Client: The target is a YlmC/YmxH family sporulation protein from Eubacteriales.

Its sequence is: MERFSTLREKQVINICDGKCIGHVFDLVLDCHCGAVCALVVPGCSRLRSYLFGGGEDVVIPWNKVVKIGEDVILVELDHHTPMR

The starting minibinder is: SEYREFNLKFIGKMSPKARKFYEEQMKKIREAYKKGKSPEEALEDFADFILENQEAFAEELKKSKPENQVSLSRRFFEDPEFLAEFQKELEKQ

Computed backbone of the complex, before any changes:
């Protein structure tokens, strides 16, 4: 349906807070079935992550992908306050 | 190379069902390449095939364990060396 190259050009938007997380930077595959199990989106620039000892890439499980549109990928990530 | 390392980690651990799907798709990709499709287009078709597996293996993906997961670096599809190795595989008989 969508080509891989166009997938990487789309913005990833979290529908829970309406914020753009970034663009898909990497994919995680399951070796047994050969399918994508997660998307990886940088939480900040790759350079900043590298300089500060491994920043926070956002790993989005495939089951949290709500819709892949023409210009955006909608995901559902819960950004609630850290555990209390 | 990165392509050979990818094949070793990825293809070597596939279930029989997944391997059959991959072999069928690679046959189609090789045929299209022989008819004049560029190596870049063939690699894109390979990546598109991976995305299409989502529906066929949705239940199996729920059971995926981290030790069976491999990162597919963005560089795999933008790296000339990876593309060259993929092209060599398309040309083998």
């Amino acid at each position: 349906m969508e080509r891989f190259s166009t997938l990487r050009e789309k913005q990833v938007i979290n529908i829970c807070d309406g914020k753009c997380i970034g663009h898909v930077f990497d994919l995680v595959l399951d070796c047994h079935c050969g399918a994508v199990c997660a998307l990886v989106v940088p939480g900040c620039s790759r350079l900043r992550s590298y300089l500060f000892g491994g920043g926070e890439d956002v790993v989005i499980p495939w089951n949290k992908v709500v819709k892949i549109g023409e210009d955006v990928i909608l995901v559902e990530l819960d950004h609630h306050t850290p555990m209390r | 190379s990165e392509y050979r390392e990818f094949n070793l980690k990825f293809i070597g651990k596939m279930s029989p069902k997944a391997r059959k799907f991959y072999e069928e798709q690679m046959k189609k990709i090789r045929e299209a390449y022989k008819k004049g499709k560029s190596p870049e287009e063939a690699l894109e078709d390979f990546a598109d095939f991976i995305l299409e597996n989502q529906e066929a293996f949705a239940e199996e993906l729920k059971k995926s364990k981290p030790e069976n997961q491999v990162s597919l670096s963005r560089r795999f599809f933008e790296d000339p060396e990876f593309l060259a190795e993929f092209q060599k595989e398309l040309e083998k008989q």

Where does the binder sit?

Consultant: On target strands that include L29 and V36, the loop from C31 to C33, and a patch around R3 and F4. The binder meets them mainly with its third helix and a short strand. All structures and outcomes here are computed, with nothing measured in an assay.

Client: What does Q69V/E78N do to the binder?

Consultant: The prediction is about level. V69 keeps the glutamine's contact with target C37 but loses V28, and N78 gives up a salt bridge to target R8. A repulsion between binder R74 and target R8 also disappears, which may compensate. The starting sequence remains the working design.

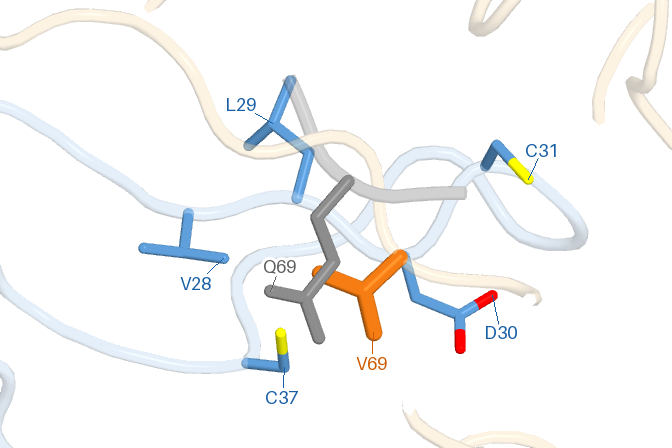
Q69V near target V28 and C37, with the old side chain gray, the new one orange and target residues blue. Each close-up shows one of several predicted models, with close polar atoms joined by dashes; the text goes by what most predictions agree on, which may be fewer bonds.

Client: And S71F, in the short strand?

Consultant: Its predicted effect is neutral, so it is not kept. Serine's hydrogen bond to target D26 gives way to a ring lying against D26, V28 and V40, apparently an even trade.

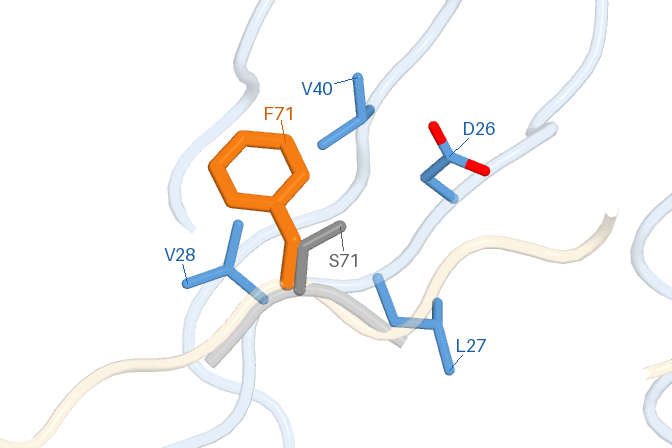
S71F beside target D26, V28 and V40.

Client: What about V70E, in the same strand?

Consultant: It roughly ties in the prediction and is set aside. Both residues touch target C31 and hydrogen-bond to L29 backbone to backbone, a pairing that needs no particular side chain.

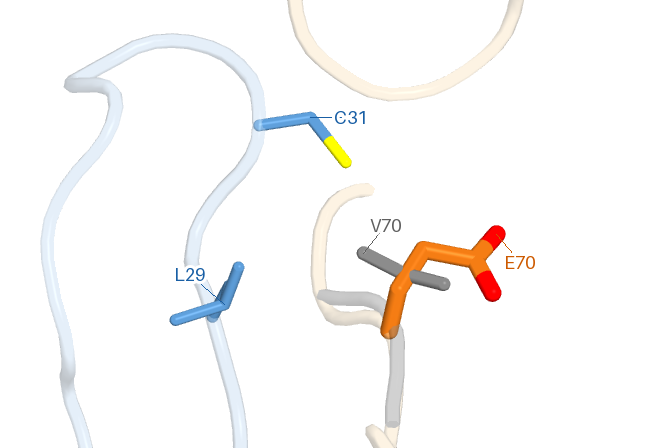
V70E with target L29 and C31.

Client: How do the loop mutations S64G/R74K fare?

Consultant: They make no real predicted difference and are dropped. Glycine loses the hydrogen bond to target D30. Lysine still touches target F25, without arginine's close approach to the like-charged R8. The effects may cancel, or both be small.

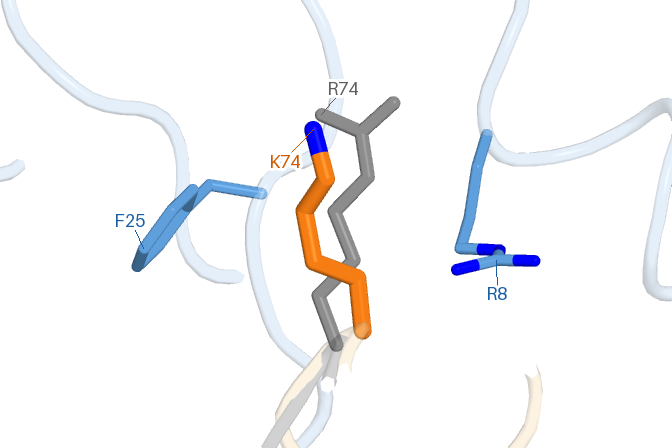
R74K near target R8 and F25.

Client: M14L/Q54N?

Consultant: The pair comes out even in the prediction, leaving the working design unchanged. L14, like methionine, only grazes the target loop. In the third helix, the shorter N54 loses target A35 but retains the contact with W62 and the hydrogen bond to V36's backbone.

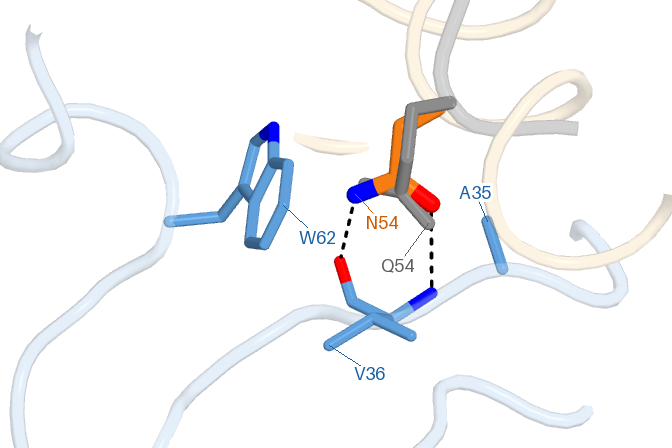
Q54N beside target A35, V36 and W62.

Client: What happens with L61W/R74W?

Consultant: It comes out behind in the prediction. L61, in the third helix, rests against target C33, A35 and C37, and R74 against target F25. The variant has no reliable placement, so crowding is plausible but cannot be pinned on either tryptophan.

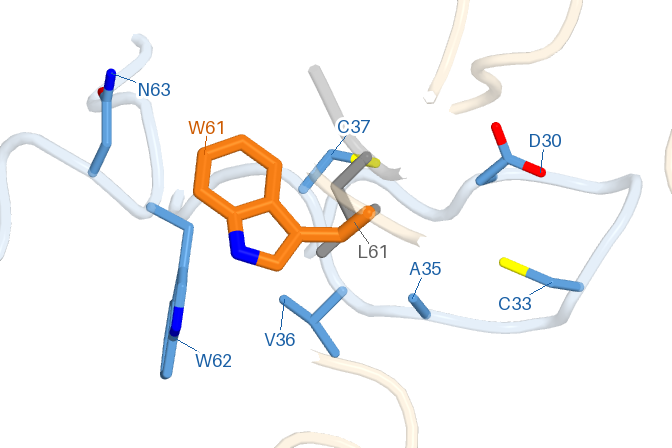
L61W among target C33, A35 and C37.

Client: What about S73Y, just past the strand?

Consultant: Predicted binding is essentially unchanged, and serine stays. Tyrosine adds contacts with target F25 and D26 while the backbone hydrogen bond to D26 persists. As with S71F, covering more of this edge of the site seems to earn little.

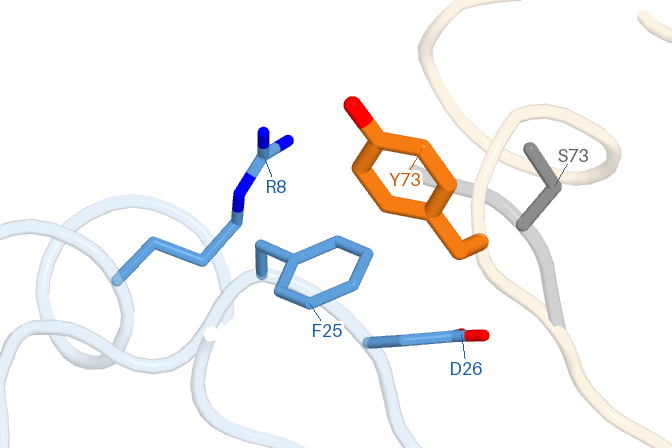
S73Y near target F25 and D26.

Client: And A18M/E60K?

Consultant: That is a poorer predicted binder. A18, in the second helix, contacts target C33, which binder E60 just brushes. Added bulk or reversed charge could be responsible, but the new arrangement is too uncertain to tell.

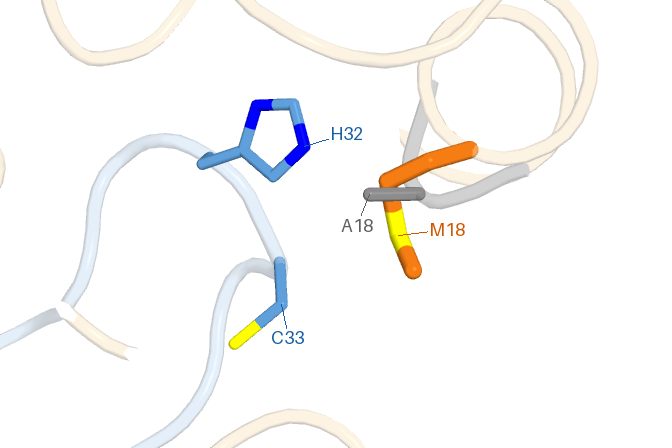
A18M beside target H32 and C33.

Client: Q54M/F77I?

Consultant: The predicted effect is negative. Methionine lacks the amide with which Q54 can hydrogen-bond to target V36, and isoleucine replaces a loop aromatic that lies against target F4. Either could matter, and with no dependable structure for the variant, the cause stays open.

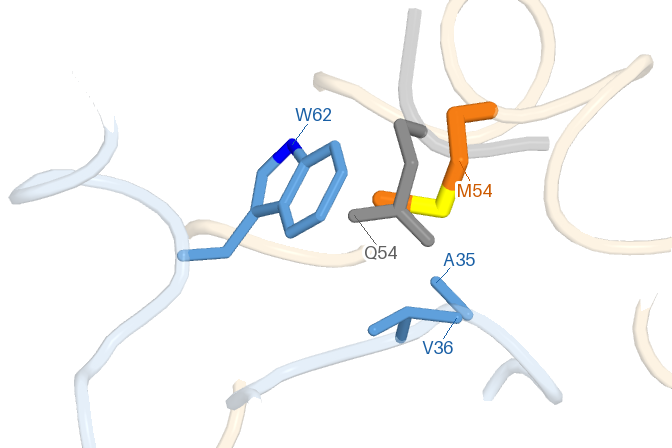
Q54M with target A35, V36 and W62.

Client: How does S15N/Q54S do?

Consultant: It comes out ahead in the prediction and becomes the working design. N15, in a loop, keeps both of serine's hydrogen bonds to target H32. S54 still bonds to the backbone of target V36 and touches V36 and W62, though no longer A35. Binder S71 and S73 lose their hydrogen bonds to target D26. Serine may do glutamine's job with less flexibility to give up, but the contacts do not clearly explain the gain, and neither mutation is tested alone.

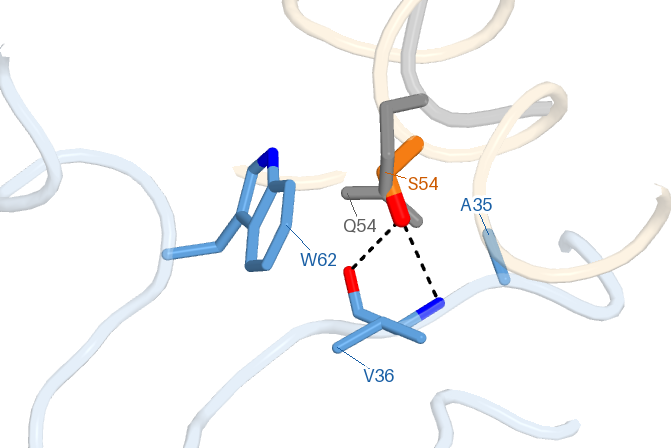
Q54S beside target A35, V36 and W62.

Client: What does D48P/N53I do in the third helix?

Consultant: It falls far behind the new working design in the prediction. D48 forms a salt bridge with target R3 and a hydrogen bond to F4's backbone, while N53 bonds to the backbone of target G34. The variant cannot be placed with confidence. Both replacements lack polar side chains, and proline also tends to break a helix, so there are several likely causes.

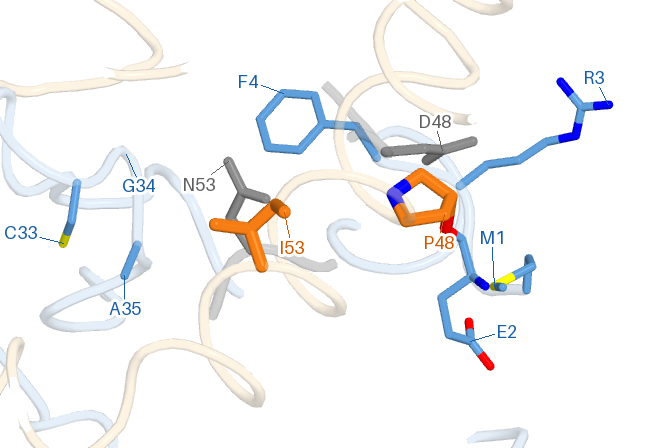
D48P/N53I near target R3, F4, G34 and A35.

Client: And L51K/S64H?

Consultant: The predicted effect is strongly negative. L51 sits among target F4, L7, V36 and W62, and S64 hydrogen-bonds to target D30. Burying a lysine's charge in that hydrophobic cluster would probably be costly, although the new contacts are unresolved and histidine may contribute.

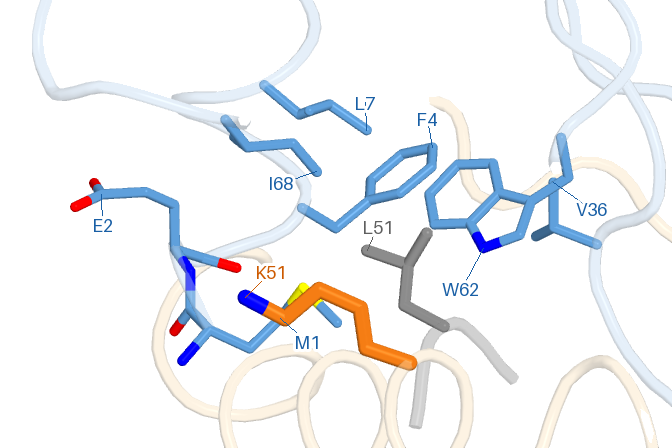
L51K laid onto the earlier design's pose, among target F4, L7, V36 and W62.

Client: What about S54W alone?

Consultant: It makes a much poorer predicted binder, with no trustworthy position on the target. The small serine lies against target V36 and W62 and bonds to V36's backbone. Tryptophan probably cannot fit the same space.

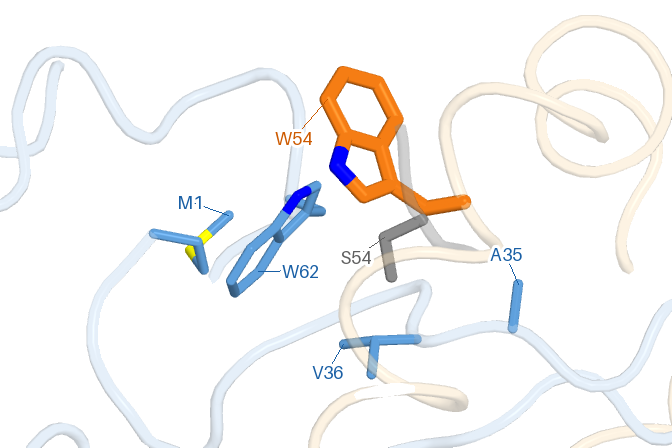
S54W with target A35, V36 and W62.

Client: L61F?

Consultant: The prediction puts it far behind. In the working design, leucine touches target D30, C33 and A35; where phenylalanine would sit is unclear. Both are hydrophobic, so size or shape is the likelier problem. That fits the earlier trial containing L61W, and here the mutation is isolated.

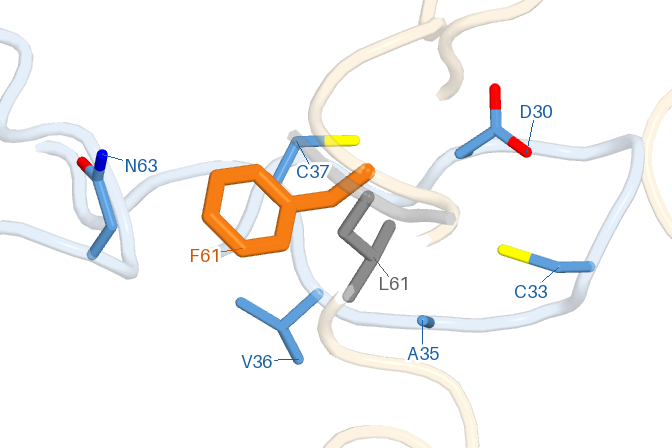
L61F near target D30, C33 and A35.

Client: What happens with A47L, also in the third helix?

Consultant: The predicted effect is positive, and L47 joins the working design. Both side chains contact target F4, but leucine offers the ring more nonpolar surface, which may explain the gain. The interface also shifts: binder M14 and N15 settle against target H32, and M14 against G34, while binder I50 loses target L29 and A35, and binder N53 loses A35.

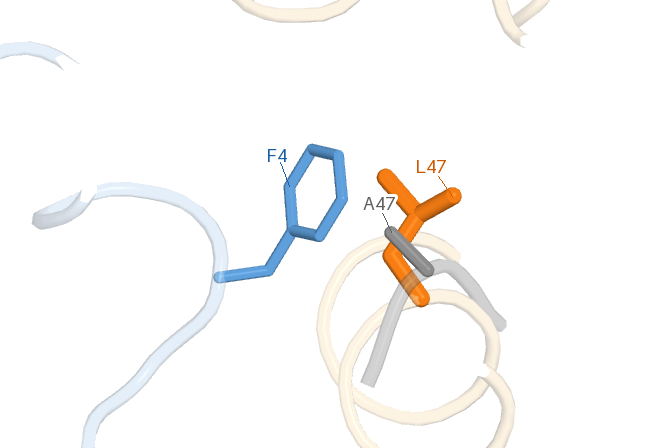
A47L beside target F4.

Client: And F57L, further along that helix?

Consultant: The prediction hardly moves, so F57 stays. Leucine keeps the contact with target A35 and loses C33, while binder S73 and R74 pick up contacts elsewhere. The ring does not appear essential.

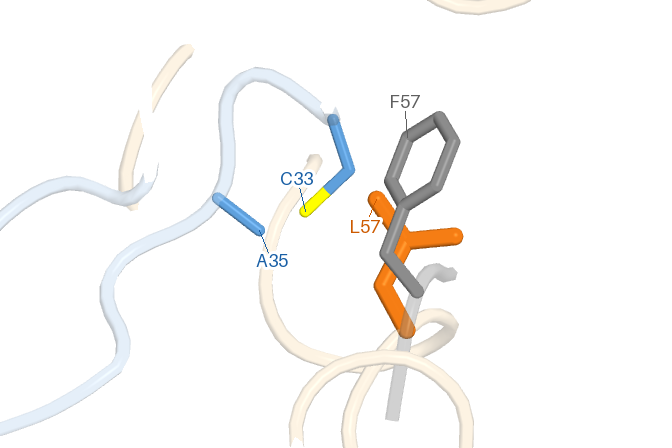
F57L near target C33 and A35.

Client: How about S54I/F76A?

Consultant: It comes out level in the prediction and is not carried forward. Isoleucine loses the hydrogen bond to target V36 and makes no lasting target contact, while A76, in a loop, still touches target F4 as phenylalanine does. So the bond from position 54 seems dispensable here, and its loss alone is unlikely to explain the tryptophan result.

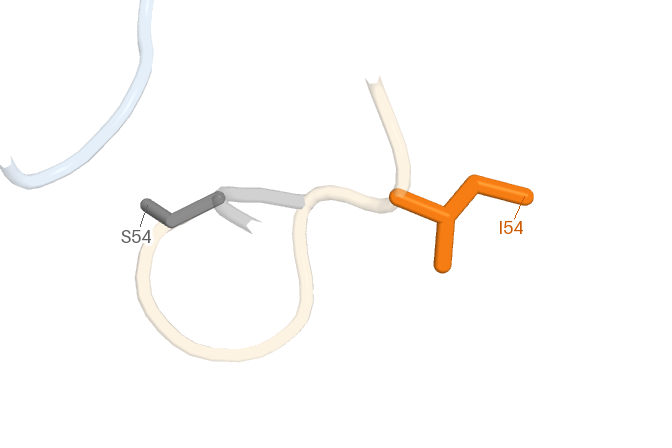
S54I with the old binder laid onto the new pose, and no target residue close enough to be drawn.

Client: L47A/I50P?

Consultant: This is a far poorer predicted binder, without a credible bound structure. L47A undoes the leucine against target F4. I50 only skims target L29, G34 and V36, so any harm from proline probably comes from distorting the third helix. The trial does not separate the two effects.

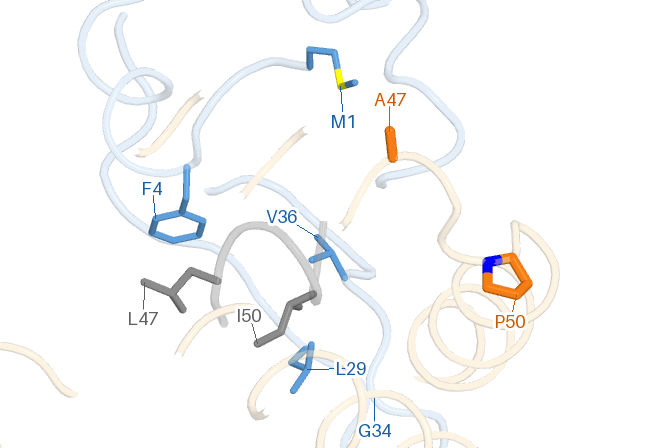
L47A/I50P laid onto the earlier design's pose, near target F4, L29, G34 and V36.

Client: And N15S/I50W?

Consultant: It comes out ahead in the prediction, and both mutations are kept. Where isoleucine scarcely reaches the target, W50 lies against L29, C31, G34 and A35, and its backbone hydrogen-bonds to that of V36. Binder F6, L51 and N53 gain contacts with target C31, V36 and A35 respectively, while binder M14 and Y22 lose theirs around target G34. Position 15 returns to serine with the same contacts to target H32. Tryptophan filling spare room is therefore the likelier explanation, though it is not isolated.

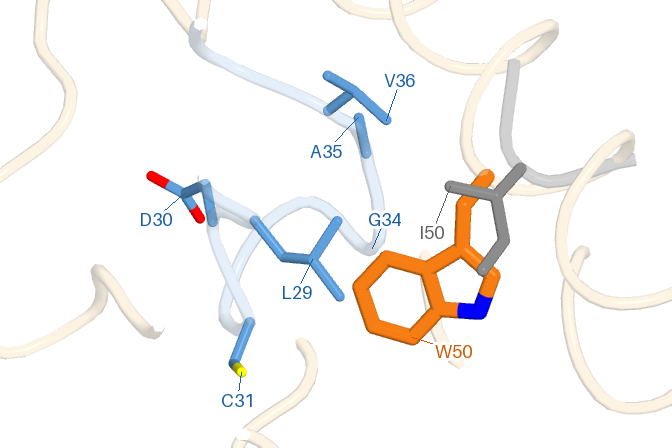
I50W among target L29, C31, G34, A35 and V36.

Client: Which design is best overall?

Consultant: That one, which differs from the start by A47L/I50W/Q54S. It is a far better predicted binder than the starting design, and its modelled interface is moderately confident.

Its sequence is: SEYREFNLKFIGKMSPKARKFYEEQMKKIREAYKKGKSPEEALEDFLDFWLENSEAFAEELKKSKPENQVSLSRRFFEDPEFLAEFQKELEKQ

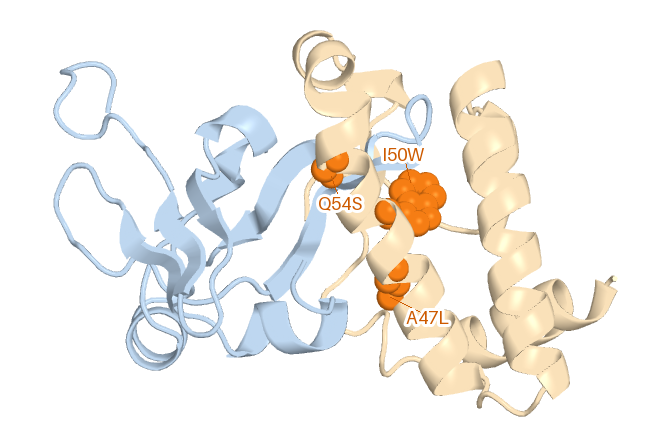
The final complex, with the target pale blue, the binder pale orange and the side chains that differ from the start as orange spheres.

Client: What does this target want from a binder?

Consultant: The predictions favor a hydrophobic face on the third helix: leucine at 47 against target F4, tryptophan at 50 across target L29, C31, G34 and A35, and leucine at 51 against target L7, V36 and W62. Further along, they favor a small residue such as serine at 54 and leucine at 61.

The best design also retains polar anchors, none tested alone. Acidic E41, E44, D45 and D48 surround target R3, S15 bonds to target H32, N53 bonds to target G34, and the backbone of binder 68, 70 and 72 pairs with target C31, L29 and L27. Side-chain changes in the short strand make little predicted difference.

The predictions argue most directly against tryptophan at 54 and phenylalanine at 61. On the weaker evidence of paired mutations, they also discourage proline in the third helix, a charge at 51 and extra bulk at 18.